# Mutating a minibinder against a Nostoc acetyltransferase

The target, a GCN5-related N-acetyltransferase from Nostoc (possibly one domain of it): MEFQLRQANKDDWDFIWSLRVVTMKDMIAQSYGWDENIQRSYAQESLTGKLILVYGVAVGVITFSDWGEQLHLTWLAIVPQMQRQGLGSNLIQYCQQQATKLGKPLTLQVLRNNPAVSLYRRFGFEISEQNTSDKCKDARLMRW

The starting binder, 64 residues long: QLEVILKVKPIEDITVKEAMEKAKELVKENFDFSEDSEEYKWFYAEFFKKLMGPPFSRGFGFIN

Predicted starting complex, target first:
């Protein structure tokens, strides 16, 4: 499935916020708890990211952070209606290509209750830290 | 006002719930905002993010 990317802007806020709620609220509530102020602050960072378009329609968001020594995938989300159709695999490959162009490892965090961990492992991501601290109990850092 | 946020350092071994409580304390220690105000909500979330530090997840949607 082909996709295009477009730079996000402030007019995209309603889409980005509704995407955050529909894709993350249940998992976060079951993990460390849903706090709307914190989650709105995280979603606002994606205004500097990119929208994922399929046939000109916004279906997701992708946001990177370049941490100098690594490229971090801050958030990748797709509307439920477009999930399980191969788009996620194409997007992971796109992210890996960006990291390769920069010559940097690619990292991401995933909530422990998020089933996408198996997808990331199939693409060669591995758990990169020991989860012995309370901070790591809710999420796993993965590295490619 | 932003200077206060920049001085906050991540805390090792802090839990998400402990960081939420500490962030509330930091807003009250540095400002006199009502808890219903937009200023309180903004500083609360920014302090929380500083306390957790990278690479703590901003979360991922389910994809495939």
């Amino acid at each position: 499935m082909e996709f295009q990317l477009r730079q996000a802007n402030k007019d995209d806020w309603d889409f980005i916020w509704s995407l955050r709620v529909v894709t993350m609220k249940d998992m976060i509530a079951q993990s460390y708890g849903w706090d709307e102020n914190i989650q709105r602050s995280y979603a606002q960072e994606s205004l500097t990211g990119k929208l994922i378009l399929v046939y000109g329609v916004a279906v997701g968001v992708i946001t990177f952070s370049d941490w100098g020594e690594q490229l971090h995938l801050t958030w990748l989300a797709i509307v439920p209606q477009m999930q399980r159709q191969g788009l996620g695999s194409n997007l992971i490959q796109y992210c890996q290509q960006q990291a390769t162009k920069l010559g940097k490892p690619l990292t991401l965090q995933v909530l422990r209750n998020n089933p996408a961990v198996s997808l990331y492992r199939r693409f060669g991501f591995e758990i990169s830290e020991q989860n012995t601290s309370d901070k790591c109990k809710d999420a796993r850092l993965m590295r490619w | 006002q932003l200077e206060v946020i920049l001085k906050v350092k991540p805390i090792e071994d802090i839990t998400v719930k402990e960081a939420m409580e500490k962030a509330k304390e930091l807003v009250k220690e540095n400002f006199d905002f009502s808890e219903d105000s937009e200023e309180y909500k903004w500083f609360y979330a920014e302090f929380f993010k500083k306390l957790m530090g990278p690479p703590f997840s901003r979360g991922f949607g389910f994809i495939n």

No binder described here was made or tested; all structures and binding effects were predicted.

The site included a helical face of the target, bearing Tyr32, Ile38, Tyr42 and Glu45, and a set of strands bearing Thr74, Leu76 and Gln109. The binder's second and third helices lay against the helical face, while its tail, residues 54 to 64, ran from target Trp67 across the strands to target Arg84. Each step mutated the best design so far, the incumbent, and was judged against it.

## The helical face

Step 1 was Met20→Ala, in the binder's second helix, where methionine rested on target Tyr32 and Ile38. Scoring placed the mutant far below the incumbent in predicted binding. It could not be positioned reliably on the target, so there were no new contacts to interpret. Alanine was probably too short to reach the nonpolar surface that methionine had covered.

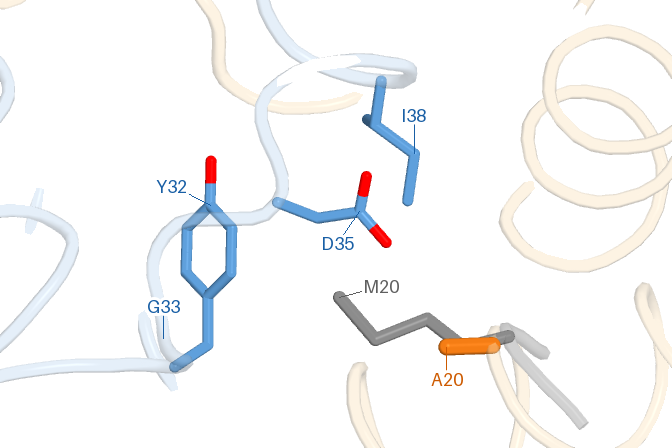
Met20→Ala, with the old side chain in gray, the new in orange, and target Tyr32, Gly33, Asp35 and Ile38 in blue. Dashes in these pictures mark polar contacts in a single prediction; a bond that most other predictions lack is treated as absent in the text.

## The middle of the tail

Step 2, Phe60→Tyr, added a hydroxyl to a ring that lay against target strand residues Leu73 to Leu76 and Leu108 to Val110. Predicted binding was about unchanged, and the incumbent stayed. Tyrosine sat instead against target Tyr32, Gln109 and Ala139, while binder Ile63 paired its backbone with target Leu76. The gains and losses may have cancelled.

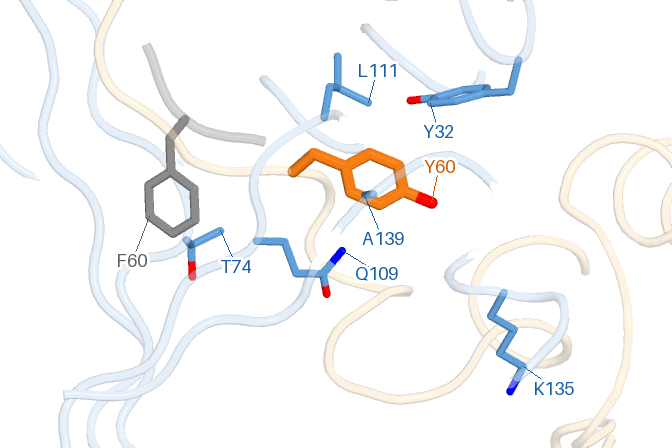
Phe60→Tyr near target Tyr32, Gln109 and Ala139, with the old binder laid onto the new pose.

Step 3 was Gly61→Ala, at a glycine that only grazed target Met24, Trp75, Leu76, Ala77 and Asn114. The swap was expected to leave a roughly equal binder and was not kept. Alanine formed a backbone hydrogen bond with target Gln109, but binder Glu46 lost its bond to target Ser41, suggesting another even trade.

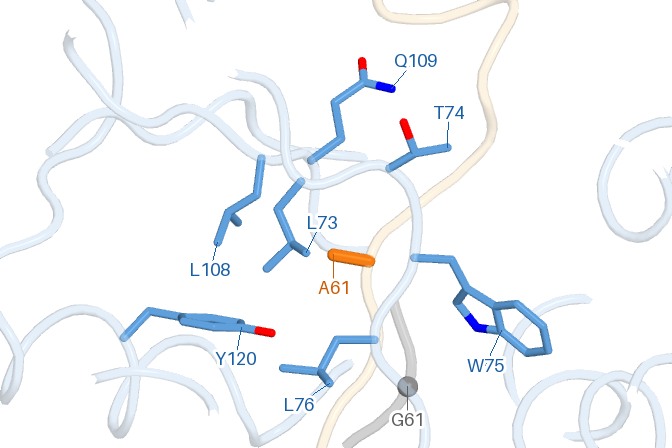
Gly61→Ala near target Trp75, Leu76 and Gln109, with the old binder laid onto the new pose.

Step 4, Phe60→Ile, replaced the ring on the target strands with a smaller, branched side chain. The prediction placed it above the incumbent, and it was carried forward. Ile60 leaned on target Tyr32 and hydrogen-bonded to it through the backbone, while the backbones of binder Ile11 and Gly59 gained bonds to target Lys135 and Gln109, respectively. Losing the ring perhaps let the tail settle more comfortably.

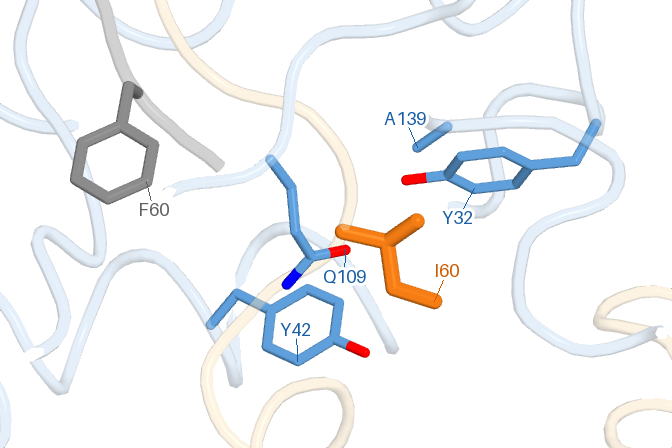
Phe60→Ile near target Tyr32, Tyr42 and Gln109, with the old binder laid onto the new pose.

Step 5 was Arg58→Gln. In the incumbent, this arginine formed a salt bridge with target Glu45 and touched target Trp67. Computed binding improved, and the mutation was kept. Glutamine hydrogen-bonded to target Tyr32 and Gln39, lay against Tyr42 and bonded through its backbone to Gln109. A shorter, neutral side chain apparently suited the space among the target tyrosines well enough to outweigh the salt bridge.

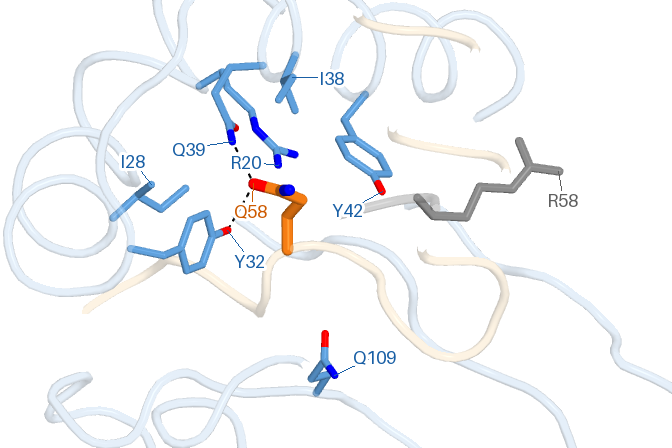
Arg58→Gln among target Tyr32, Gln39, Tyr42 and Gln109.

## The tail and its flanking contacts

Step 6 combined Asp13→Glu/Val16→Ile/Asn64→Ile. The aspartate lay near the like charge of target Asp134, the valine touched target Tyr32, and the asparagine touched target Leu119. These swaps were predicted to give a weaker binder and were dropped. Glu13 bonded to the backbone of target Asp134 but remained near its charge, Ile16 additionally reached target Asp138, and Ile64 made only glancing contact. The loosened tail end may have contributed, though no mutation was tried alone.

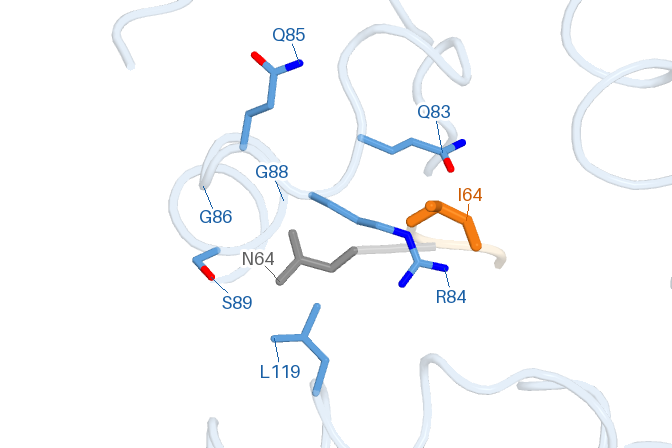
Asn64→Ile near target Gln83, Arg84 and Leu119.

Step 7, Ser57→Asn, changed a serine that hydrogen-bonded to target His72, touched Thr74 and made a backbone bond to Gln109. The prediction put it about level with the incumbent, so serine stayed. Asparagine bonded to target Tyr32 and rested on Tyr42, seemingly exchanging strand contacts for helical ones of similar value.

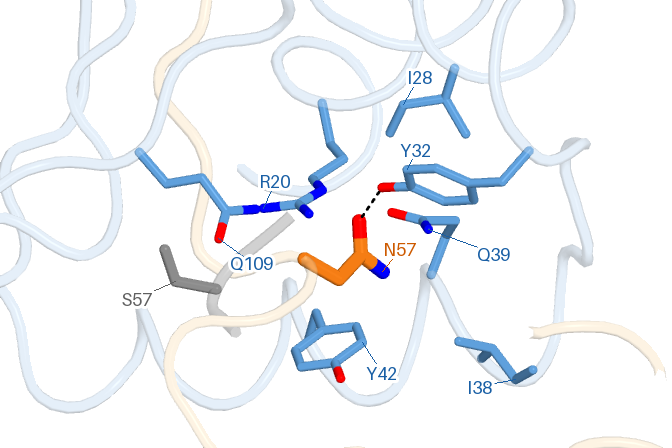
Ser57→Asn near target Tyr32, Tyr42 and Gln109.

Step 8 was Thr15→Val/Lys41→Arg/Ile60→Trp. The threonine brushed target Asp134 and the lysine lay on target Asn37. The isoleucine now sat among target Leu73, Trp75, Leu76, Leu108 and Tyr120, its backbone paired with Gln109. Modelled binding was greatly reduced, and the set was discarded. Val15 touched target Lys137 and Arg41 stayed on target Asn37, but Trp60 lost target Trp75 and the Gln109 pairing. Crowding by the large indole was a plausible cause, although its effect was not isolated.

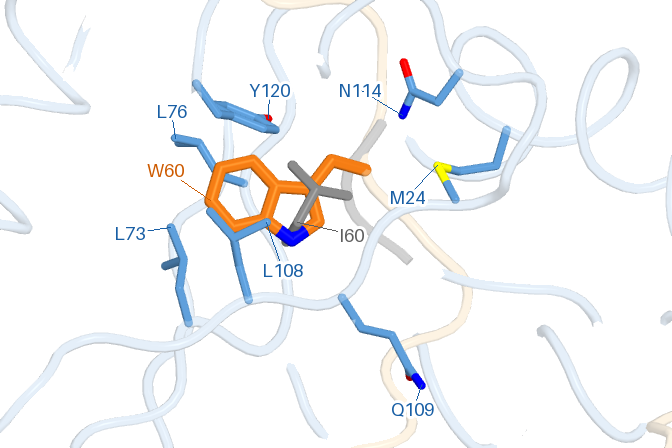
Ile60→Trp among target Leu73, Leu76, Leu108, Gln109 and Tyr120.

Step 9, Met20→Lys/Pro55→Glu/Asn64→Gln, altered residues that touched target Ile38, Trp67 and Leu119, respectively. The swaps were expected to leave a stronger binder, and all three entered the incumbent. Lys20 and Glu55 preserved the old packing, while Gln64 hydrogen-bonded to target Arg84 through both backbone and side chain. Those bonds may have helped, but the credit belonged to the group. Unlike alanine, lysine had a long hydrocarbon stem that could presumably stand in for methionine.

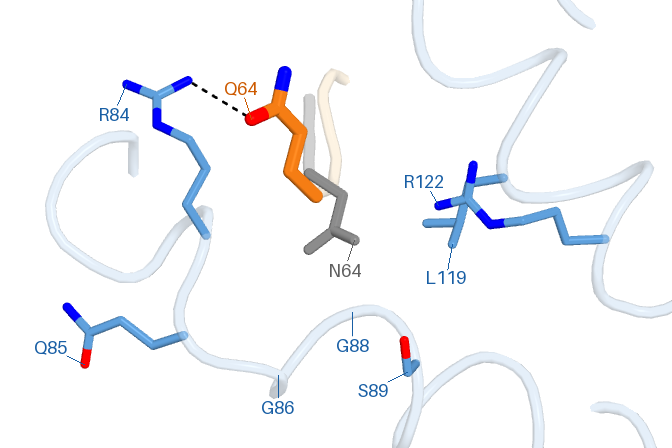
Asn64→Gln near target Arg84, Gln85 and Leu119.

Step 10 repeated Gly61→Ala, now at a glycine whose backbone paired with target Leu76. Scoring again placed it about level in predicted binding, and glycine remained. Alanine kept the pairing and touched target Thr23 and Ala77, while binder Gln64 lost its side-chain bond to target Arg84. There seemed to be room for a methyl group but no net benefit.

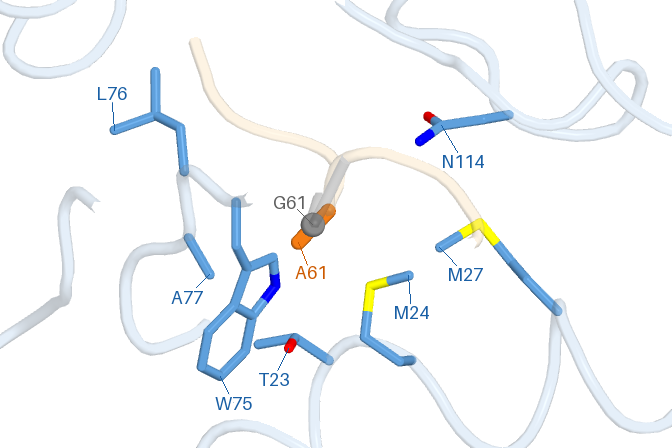
Gly61→Ala beside target Thr23, Leu76 and Ala77.

Step 11 was Met52→Gln, in the binder's third helix, where methionine lay against target Lys135 and made a backbone bond to it. Predicted binding fell sharply, and methionine was retained. Glutamine kept the bond but lost the packing, and binder Gln58 lost its bond to target Gln39. The carbon chain of the target lysine probably favored a nonpolar partner.

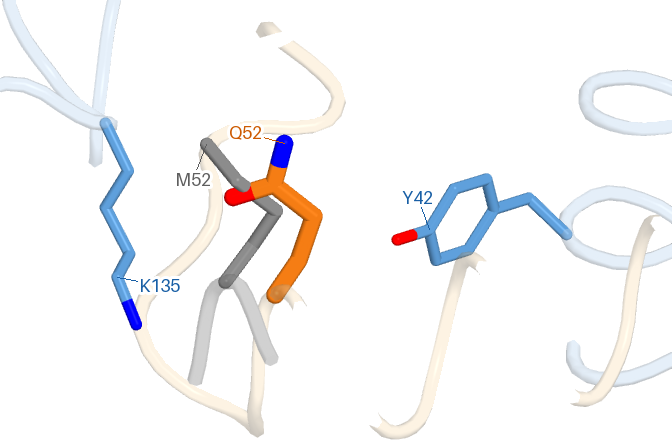
Met52→Gln with target Tyr42 and Lys135.

## Between the target's helices and strands

Step 12 paired Gln58→Phe/Ile60→Gly. The glutamine bonded to target Gln39 and touched Tyr42, while the isoleucine occupied the nonpolar patch around target Leu76 and Leu108. The exchange was predicted to give a stronger binder, which became the incumbent. Phe58 nestled among target Ile28, Tyr32, Ile38, Gln39 and Tyr42. Gly60 paired its backbone with target Leu76 and Gln109, and binder Gly61 gained bonds to target Gln109 and Tyr120. The ring likely filled a largely hydrophobic pocket while glycine let the tail lie close to the strands, but their contributions could not be separated.

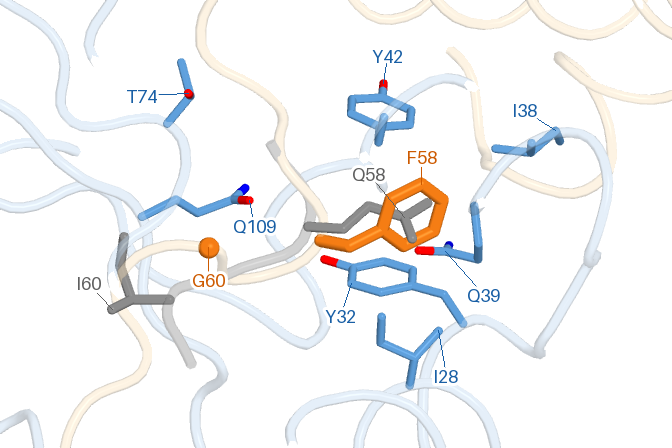
Gln58→Phe/Ile60→Gly with target Ile28, Tyr32, Ile38, Tyr42 and Gln109.

Step 13 was Glu55→Lys/Phe58→Met. The glutamate touched target Trp67 and Leu141 and hydrogen-bonded to Gln70; the phenylalanine filled the helical pocket. The prediction placed the pair below the incumbent, and it was dropped. Lys55 kept only target Trp67, and the Met58 side chain reached only target Ile28 and Tyr32. Either the missing bond or the emptier pocket could have accounted for the decline.

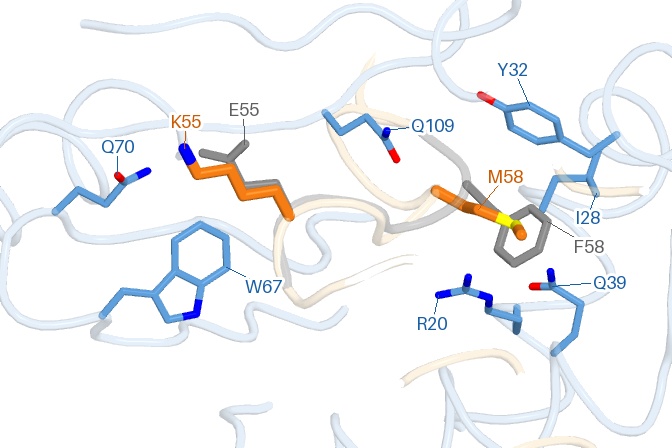
Glu55→Lys/Phe58→Met with target Ile28, Tyr32, Trp67 and Gln70.

Step 14 combined Ala19→Gly/Pro54→Glu/Gln64→Asn. The alanine had no lasting target contact, the proline lay on target Trp67, and the glutamine bonded to target Arg84 while touching Gln83 and Pro115. Computed binding was much reduced, so the incumbent stood. Glu54 and Asn64 scarcely reached their partners, suggesting that both ends of the tail had loosened. Glycine might also have destabilized the binder's second helix, which contacts alone could not show.

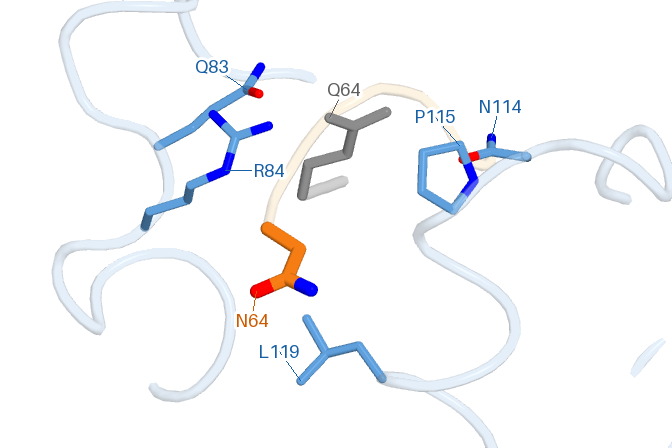
Gln64→Asn near target Gln83, Arg84 and Pro115.

Step 15 was Glu46→Arg/Leu51→Tyr/Phe56→Trp. The glutamate bonded to target Ser41, the leucine grazed target Lys135, and the phenylalanine rested on target Tyr32. These swaps were expected to leave a far weaker binder and were not kept. Trp56 added contacts with target Tyr42 and Lys135, but Tyr51 remained peripheral and Arg46 lost the bond to target Ser41. Binder Ala45 and Phe48 also lost their packing on target Ile38 and Tyr42, respectively, so the larger residues together may have unseated the third helix.

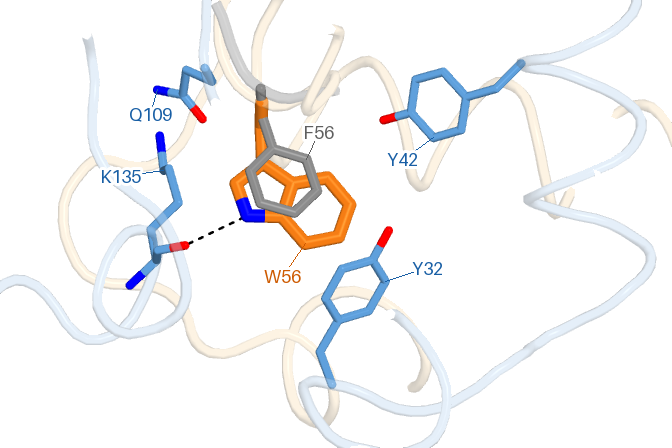
Phe56→Trp among target Tyr32, Tyr42, Gln109 and Lys135.

Step 16, Glu55→Asp/Phe58→Pro, changed the glutamate bonded to target Gln70 and the ring in the helical pocket. Scoring put its predicted binding far below the incumbent's, and it was discarded. Asp55 touched only target Trp67. Pro58 met target Tyr32 and Leu111 but lost most of the pocket and the backbone bond to Gln109. Aspartate's shorter reach and proline's small, constrained ring were both possible causes.

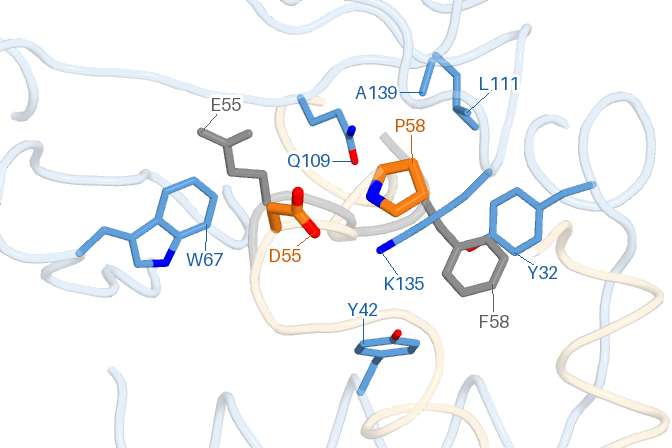
Glu55→Asp/Phe58→Pro with target Tyr32, Trp67, Gln109 and Leu111.

Step 17 was Gly61→Glu, at a glycine whose backbone now bonded to target Gln109 and Tyr120. Modelled binding dropped steeply, and glycine stayed. Glutamate gave up those bonds, lay against target Met24 and Met27, and bonded to Leu76 and Asn114. Since alanine had been tolerated in earlier incumbents, the likely problem was a larger, charged group in mostly nonpolar surroundings.

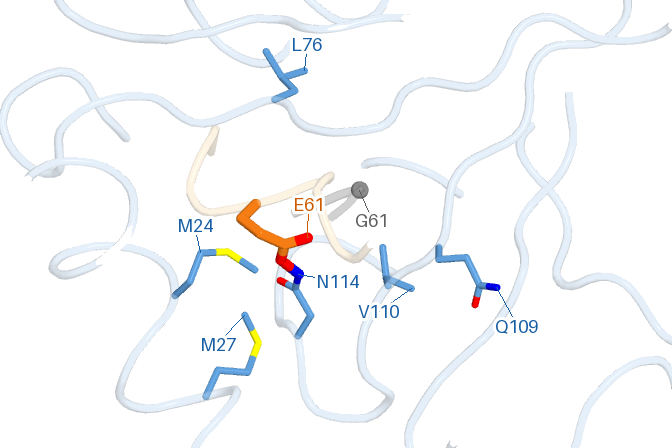
Gly61→Glu near target Met24, Met27, Leu76 and Asn114, with the old binder laid onto the new pose.

Step 18, Glu55→Ser, changed only the residue spanning target Trp67, Gln70 and Leu141. The swap was predicted to leave a weaker binder and was dropped. Serine stayed on target Trp67 and gained a backbone bond to Gln109, but reached neither Gln70 nor Leu141. Lysine and aspartate had lost the same contacts, suggesting that glutamate's length and carboxylate together suited this edge of the site.

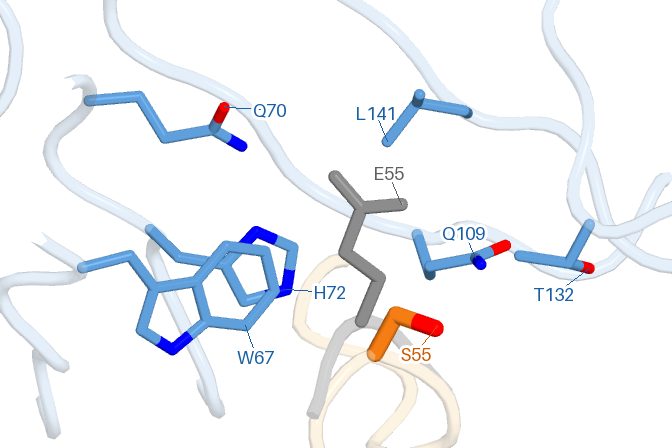
Glu55→Ser near target Trp67, Gln70, Gln109 and Leu141.

Step 19 was Ile11→Leu/Phe48→Met/Phe58→Asn. The isoleucine made a backbone bond to target Lys135, binder Phe48 covered target Ile38 and Tyr42, and binder Phe58 filled the adjoining pocket. The prediction placed the mutant far below the incumbent, and it was discarded. No dependable model of the complex emerged, so contacts could not explain the result, though removing two rings from the same face was a reasonable suspect.

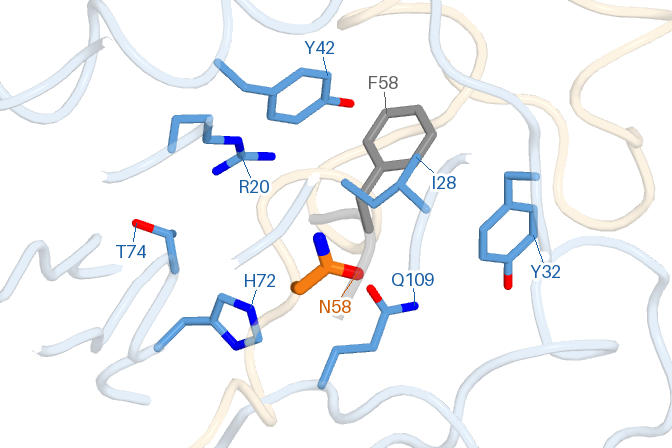
Phe58→Asn near target Ile28, Tyr32 and Tyr42, with the variant laid onto the earlier design's pose.

## The whole interface

The best design was the incumbent from step 12, whose predicted binding far surpassed that of the start. It carried Met20→Lys/Pro55→Glu/Arg58→Phe/Phe60→Gly/Asn64→Gln.

Its sequence: QLEVILKVKPIEDITVKEAKEKAKELVKENFDFSEDSEEYKWFYAEFFKKLMGPEFSFGGGFIQ

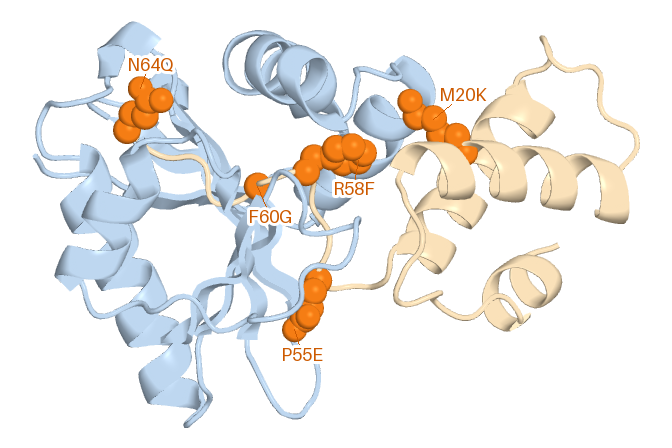
The final complex, with the target in pale blue, the binder in pale orange and the side chains that differ from the start as orange spheres.

On the target's helical face, the predictions favored broad nonpolar cover: binder Phe58 in the pocket, Phe48 beside it, and a long side chain such as methionine or lysine at position 20. Along the target strands, they favored a slim tail making backbone hydrogen bonds, with glycine at binder position 60 (tried only alongside Phe58) and a small residue at 61. At the edges, they favored binder Met52 against target Lys135, binder Glu55 reaching target Gln70 and, on evidence from combined mutations only, binder Gln64 at target Arg84.

The single mutations argued against alanine at binder position 20, glutamine at 52, serine at 55 and glutamate at 61. Less directly, the combinations argued against tryptophan at 60, replacing the ring at 58, and disturbing the third helix. New contacts often failed to improve predicted binding when established ones were lost in exchange.